Scientist: The target is a DUF1652 domain-containing protein from Pseudomonas graminis: MISTLELRHIIESSFLPQKCICTVNSVGTMTIQLMNPSTNQVDLTVPGIPISSLITMRAVADLVAQVREEHRLVLLSQRDSSSPLNSQG

The starting binder is a nanobody: QVQLVESGGGLVQAGGSLRLSCAASGFTFSRSTFWWYRQAPGKEREWVAAIRTVLGTTWYADSVKGRFTISRDNAKNTVYLQMNSLKPEDTAVYYCNVHFTGGGNEVEDYWGQGTQVTVSA

Predicted complex (target, then binder):
């Protein structure tokens, strides 16, 4: 049985050295935020995760993997949109 | 303006099926987390299923695993709850709920009006 505090610590530690802020509201919904290490601004916010589904380490690992993939997609979209030339020129 | 409109509720016999829809507008659907909650008379509201629309990841309460399936259609901005093998204890008002971020990374939370599901013995 993992306490809410312990769950937040496990998730936040999974993203080190990148700063991750994990918050849980009073109704059991978690929001995960990943901070950009260069700017200290938020790279990604993943809201609305049900903490009652995070009762095994496999479930937590799956969530961490999903957040990493969403973060990768956001970073790719930022790189593409900031390019003065697309790959076709 | 954010809108969530549930539909598909009704009366069904035990063992039957229903599909609920939650049509959404007024925010970016494809980067949202949707929930279905239900509330039976005299009971507290409880979550049933959730979906993260980005990659389609789903979560289910133990009481509905294997019977209910949550899904989304990004082209129609709609989330579905397919309810199979219905039991009388599934009788409740079912609510759609969404969490998303606005333009300033601020999390927003909205609820639909609910749709009644009644399962007769």

With residues numbered sequentially along each chain, how does it sit?

Colleague: Every structure here, like every gain, loss or tie, is a computational estimate rather than a measurement. The nanobody covers a target strand and a neighbouring helix. In CDR1, Thr33 and Trp35 hydrogen-bond to the strand's backbone at Pro47 and Gly48. Binder Trp35, Trp47, Ala50 and Trp59 surround target Pro50, while CDR3 lies along the strand. From CDR2, Arg52 forms a salt bridge with Glu70 on the target helix. This design is our reference until a step improves on it.

Scientist: Do valine 54 to threonine and phenylalanine 100 to leucine make the nanobody a weaker or stronger partner?

Colleague: Weaker, the prediction suggests. Binder Val54 rests against target Glu70, and Phe100 in CDR3 grazes target Pro47. The variant cannot be placed reliably, so contacts don't reveal which substitution hurts.

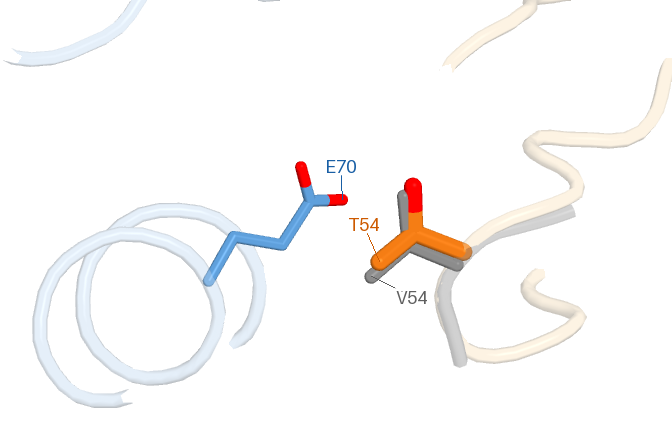
Valine 54 to threonine near target Glu70, with the old side chain gray, the new one orange and target residues blue. Here and below, any dashes link polar atoms that lie close in one sampled model; only those that persist from model to model count as bonds in the text.

Scientist: Is valine 54 to alanine with leucine 55 to aspartate predicted to be better?

Colleague: No, predicted far worse. These CDR2 positions originally meet target Glu69 and Glu70. Aspartate might be repelled by that acidic pair, though there is no dependable pose to confirm it.

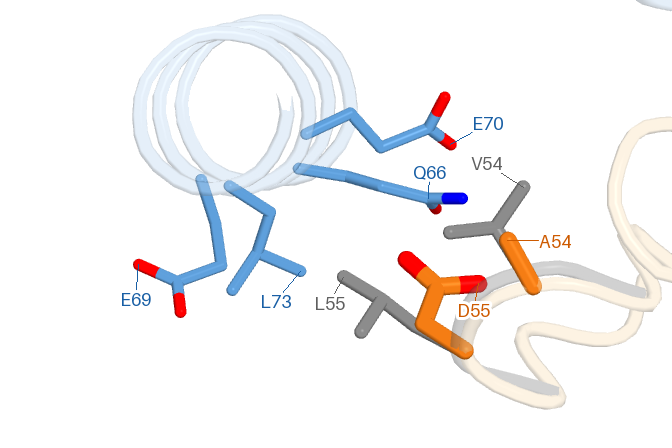
Leucine 55 to aspartate and valine 54 to alanine, laid onto the earlier pose near target Glu69 and Glu70.

Scientist: Does binding get worse or better with arginine 52 to histidine and threonine 57 to leucine?

Colleague: Much worse, by the prediction, and the placement is uncertain. In the reference, Arg52 pairs with target Glu70 and Thr57 hydrogen-bonds to target Gln66. Histidine, shorter and mostly uncharged, probably cannot maintain the salt bridge.

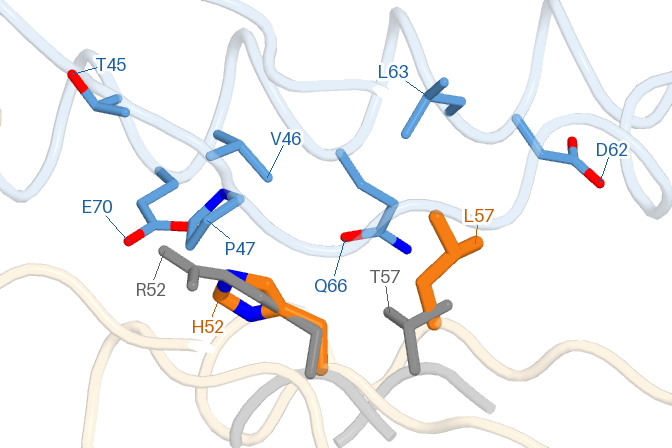
Arginine 52 to histidine and threonine 57 to leucine, with target Val46, Gln66 and Glu70.

Scientist: Does threonine 57 to leucine alone reduce binding?

Colleague: No, it increases predicted binding and becomes the reference. Where threonine meets only target Gln66, leucine also reaches Asp62 and Leu63, and hydrogen-bonds to Gln66 through its backbone. Binder Leu55 gains target Gln66, while Trp35 and His99 lose target Thr29. Wider coverage of the helix plausibly explains the gain, and the result implicates histidine in the previous step.

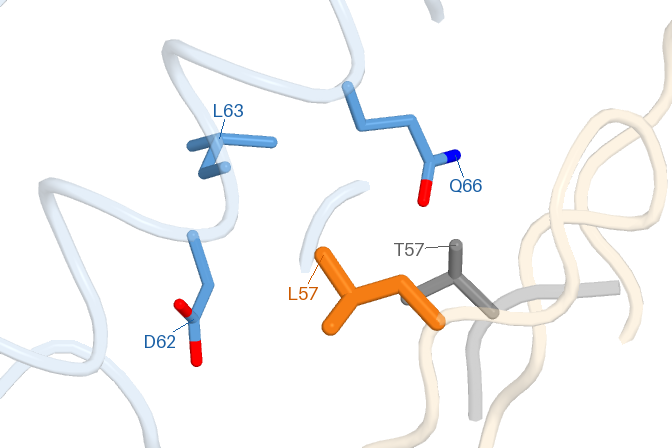
Threonine 57 to leucine beside target Asp62, Leu63 and Gln66.

Scientist: Do leucine 57 to tyrosine and tryptophan 59 to leucine give a weaker or stronger partner?

Colleague: Much weaker, as modelled. Tyr57 keeps the same helix neighbours but loses the hydrogen bond to target Gln66, and the smaller Leu59 loses target Ile49. Either loss could matter, and new contacts from binder Trp47 and Leu55 apparently don't compensate.

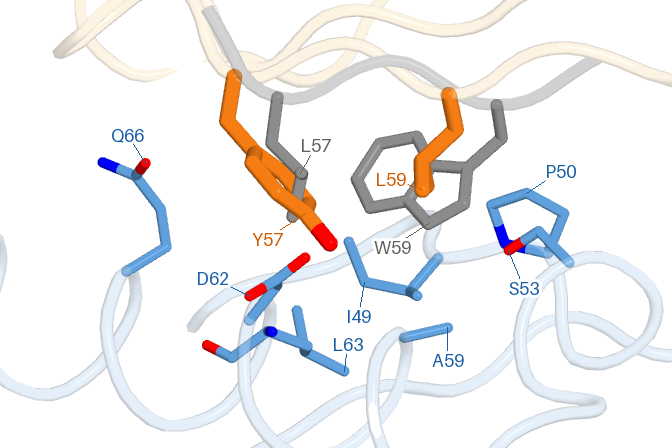
Leucine 57 to tyrosine and tryptophan 59 to leucine, with target Ile49, Pro50 and Gln66.

Scientist: Is phenylalanine 100 to arginine predicted to make a better binder?

Colleague: No, predicted worse. Phenylalanine only brushes target Pro47, and arginine finds no lasting contact. So small a difference doesn't explain the decline.

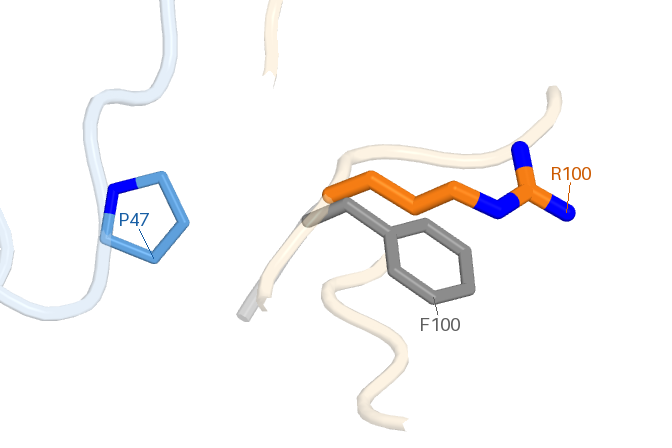
Phenylalanine 100 to arginine near target Pro47.

Scientist: Can you tell me whether alanine 50 to leucine makes binding worse or better?

Colleague: Far worse is the expectation. Binder Ala50 sits against target Pro50 among bulky tryptophans. Leucine probably overcrowds that space, although the variant has no trustworthy pose.

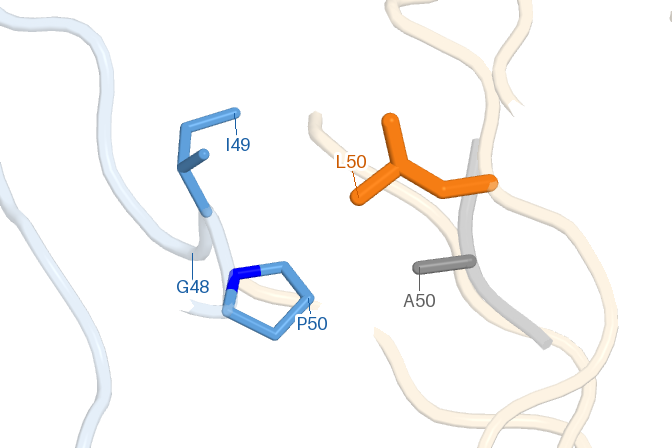
Alanine 50 to leucine beside target Gly48, Ile49 and Pro50.

Scientist: Does valine 54 to alanine alone reduce binding?

Colleague: No, predicted binding holds, and the reference keeps valine. Alanine still touches target Glu70, so valine's extra methyl groups seem dispensable. That casts suspicion on aspartate in the earlier pair.

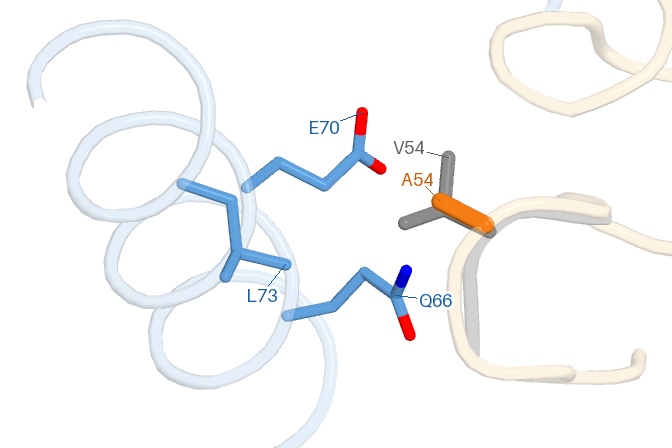
Valine 54 to alanine near target Gln66, Glu70 and Leu73.

Scientist: Is the variant with arginine 52 to tyrosine and leucine 55 to phenylalanine weaker or stronger?

Colleague: Far weaker in the prediction, with no reliable placement. Binder Arg52 meets target Val46, Gln66 and Glu70, while Leu55 lies against target Gln66 and Glu69. Tyrosine cannot supply arginine's charge, but phenylalanine's bulk may also contribute.

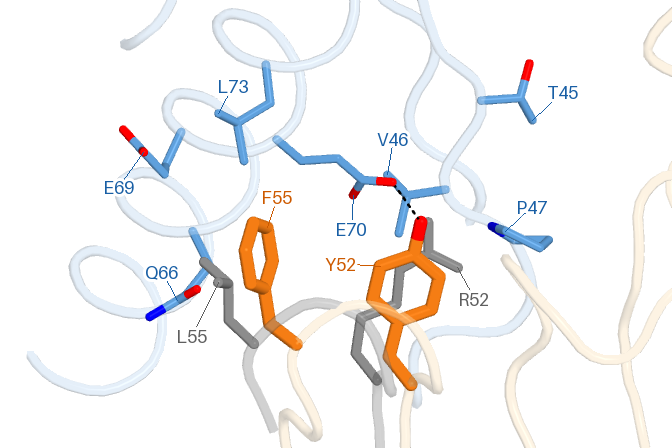
Arginine 52 to tyrosine and leucine 55 to phenylalanine, with target Val46, Glu69 and Glu70.

Scientist: In CDR1, are arginine 31 to glutamine and threonine 33 to isoleucine predicted to be better?

Colleague: No, predicted far worse. Gln31 gives up a marginal contact with target Val74. Ile33 touches target Pro47 but loses the hydrogen bond to its backbone and the contact with Gly48. The missing hydroxyl is a plausible cause, though it isn't isolated.

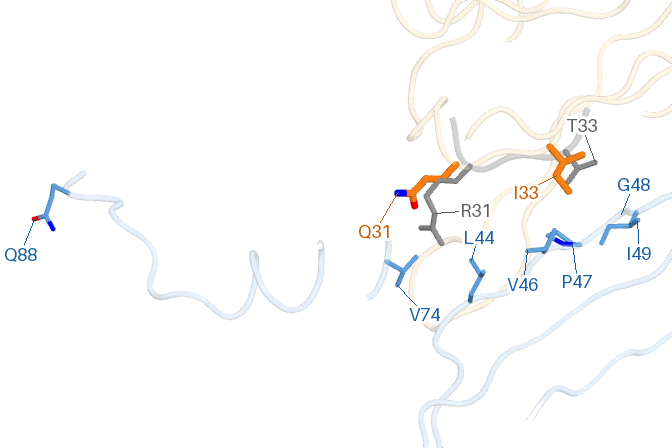
Threonine 33 to isoleucine and arginine 31 to glutamine, with target Pro47, Gly48 and Val74.

Scientist: Does binding get worse or better with leucine 55 to lysine and phenylalanine 100 to tryptophan?

Colleague: Worse, as computed. Lys55 keeps leucine's neighbours, target Gln66 and Glu69, and adds a salt bridge to Glu69. Trp100, like phenylalanine, merely skims target Pro47. The contacts don't explain the loss, though exposed salt bridges often barely repay the cost of shedding water.

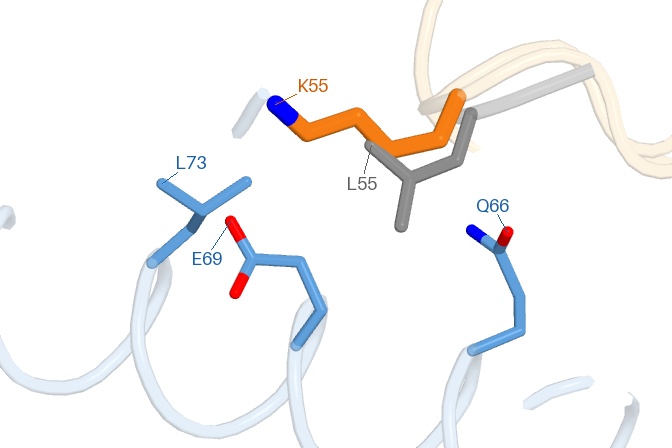
Leucine 55 to lysine beside target Gln66, Glu69 and Leu73.

Scientist: Do threonine 28 to alanine and leucine 55 to isoleucine reduce binding?

Colleague: Yes, predicted binding falls sharply, and the pose is unresolved. Binder Thr28 has no persistent target contact, whereas Leu55 leans on target Gln66 and Glu69. Isoleucine branches nearer the backbone and may fit poorly, but an indirect effect on CDR1 remains possible.

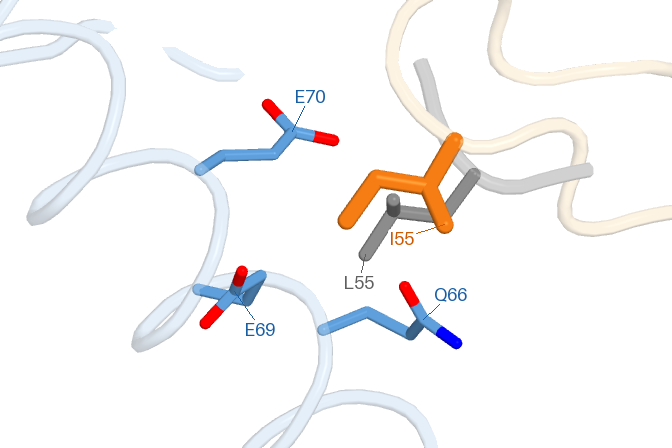
Leucine 55 to isoleucine near target Gln66, Glu69 and Glu70.

Scientist: Do arginine 31 to lysine and leucine 57 to isoleucine make a weaker or stronger partner?

Colleague: Weaker, the modelling suggests. Lys31 loses the faint touch on target Val74. Ile57 still meets target Gln66, but without the hydrogen bond or leucine's reach to Asp62 and Leu63. Shape may therefore matter as well as hydrophobicity.

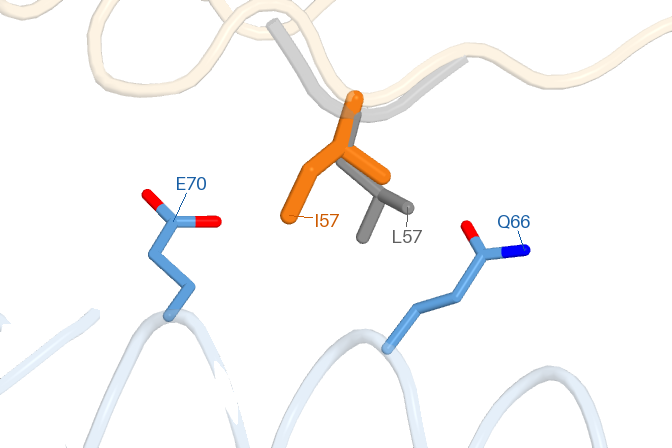
Leucine 57 to isoleucine near target Gln66 and Glu70, with the old binder laid onto the new pose.

Scientist: Is tryptophan 35 to phenylalanine with asparagine 105 to glutamine predicted to be better?

Colleague: No, predicted far worse. Phe35 still meets target Gly48 and Pro50 but lacks the ring NH for bonding to Gly48's backbone. In CDR3, Gln105 retains target Val42 and adds a hydrogen bond to Thr45. The lost bond may outweigh the new one.

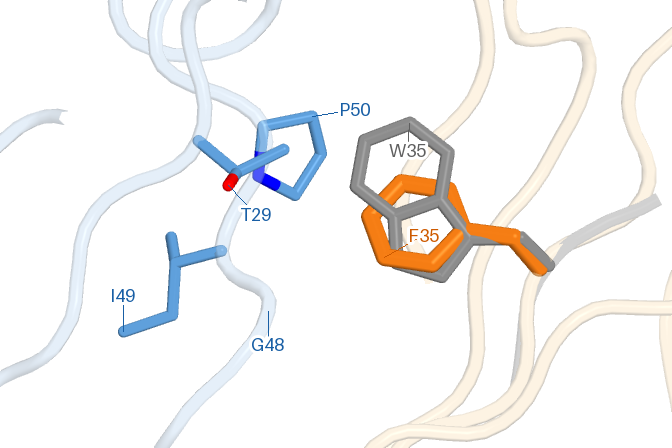
Tryptophan 35 to phenylalanine beside target Gly48 and Pro50.

Scientist: Can you tell me whether arginine 52 to histidine with glycine 56 to leucine binds worse or better?

Colleague: Much worse, according to the prediction, with no credible pose. Arginine's salt bridge to target Glu70 is presumably lost again. Binder Gly56 only grazes target Gln66, but replacing a flexible glycine could also strain CDR2.

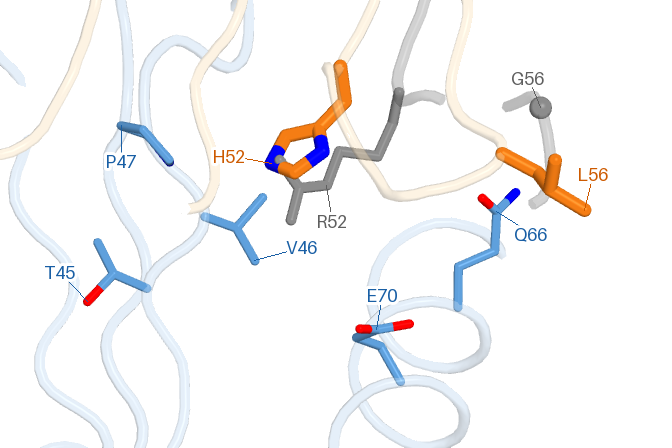
Arginine 52 to histidine and glycine 56 to leucine, with target Val46, Gln66 and Glu70.

Scientist: Do tryptophan 35 to histidine and phenylalanine 100 to arginine reduce binding?

Colleague: No, they greatly increase predicted binding, and both enter the reference. His35 keeps the hydrogen bond to target Gly48 and the contact with Pro50, without pressing against Gly48. Binder His99 regains target Thr29, while Arg100 just brushes target Pro47. Since the arginine alone is unfavourable, histidine probably drives the gain, perhaps as a more compact hydrogen-bond donor, though the two may cooperate.

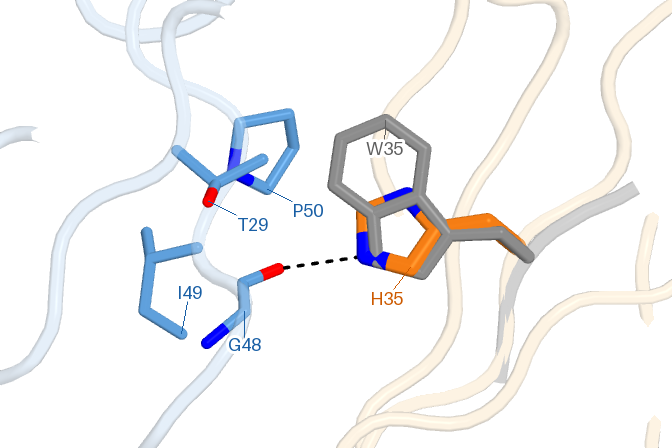
Tryptophan 35 to histidine beside target Thr29, Gly48 and Pro50.

Scientist: Is the variant with valine 54 to phenylalanine and histidine 99 to lysine weaker or stronger?

Colleague: Far weaker, as modelled. Phe54 keeps target Glu70 and adds Leu73, but Lys99 loses target Thr29 and Pro47, retaining only Gly48. A flexible, charged chain may cover the strand less well than histidine's ring.

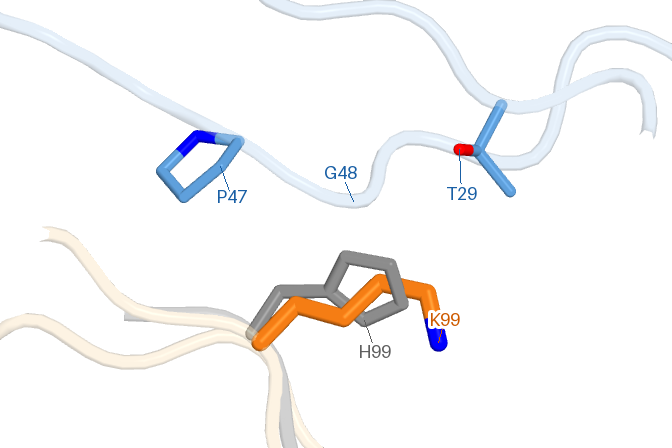
Histidine 99 to lysine near target Thr29, Pro47 and Gly48.

Scientist: Are leucine 57 to asparagine and threonine 101 to serine predicted to be better?

Colleague: No, predicted comparable, so the reference stays. Asn57 keeps target Gln66 but loses the hydrogen bond, Asp62 and Leu63. Ser101 still meets target Thr45. Binder Leu55 shifts from target Gln66 to Glu70, Trp59 picks up target Gln66, and Asn105 leaves target Val42. This rearrangement may compensate, so leucine's extra contacts don't appear essential.

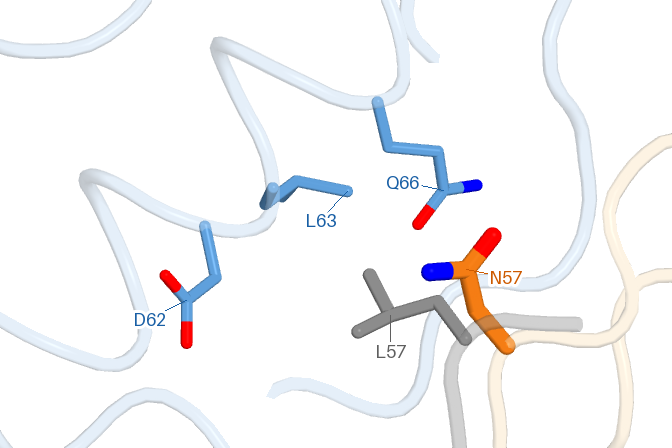
Leucine 57 to asparagine beside target Asp62, Leu63 and Gln66.

Scientist: Does binding get worse or better with valine 54 to phenylalanine and threonine 101 to valine?

Colleague: Better, by the prediction, and both are kept. Phe54 extends beyond target Glu70 to Leu73 and Val74, Val101 adds target Pro47 to Thr45, and binder Leu55 gains target Glu70. Both substitutions plausibly bury more nonpolar surface, so neither takes sole credit. Lys99 now looks the likelier problem in the earlier pairing with Phe54.

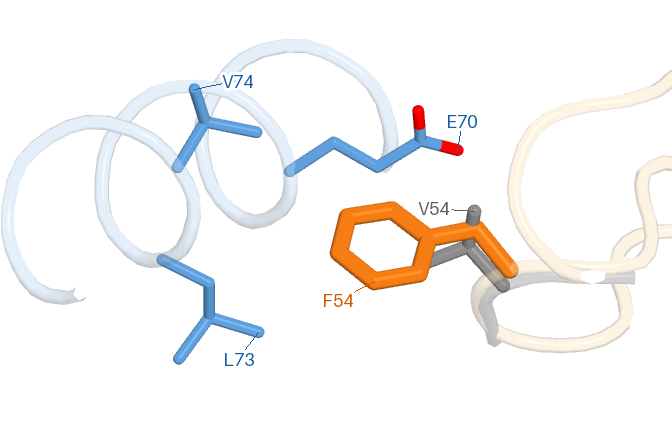
Valine 54 to phenylalanine beside target Glu70, Leu73 and Val74.

Scientist: Which design is best overall?

Colleague: The one carrying His35, Phe54, Leu57, Arg100 and Val101, which has a confidently modelled interface and is predicted to bind far better than the start: QVQLVESGGGLVQAGGSLRLSCAASGFTFSRSTFHWYRQAPGKEREWVAAIRTFLGLTWYADSVKGRFTISRDNAKNTVYLQMNSLKPEDTAVYYCNVHRVGGGNEVEDYWGQGTQVTVSA

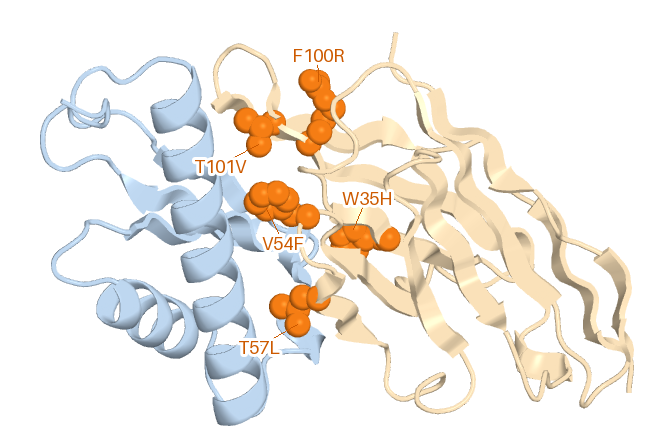
The final complex, with the target pale blue, the binder pale orange and side chains that differ from the start as orange spheres.

Scientist: What does this target want from a binder?

Colleague: Along the target strand, the predictions favor hydrogen-bond donors for the backbone, supplied by binder Thr33 and His35, with His99 and Val101 covering target Pro47. Around target Pro50, they favor a small binder residue at 50, flanked by Trp47 and Trp59. On the helix, they favor binder Arg52 paired with target Glu70, plus nonpolar contact from Phe54, Leu55 and Leu57, although asparagine at 57 is tolerated alongside Ser101. Binder Arg100 shows no benefit on its own.

They disfavor crowding binder position 50 and, on the less direct evidence of paired substitutions, replacing Arg52 or His99, removing the donors at 33 and 35, or putting a charge at 55, even one that makes a salt bridge.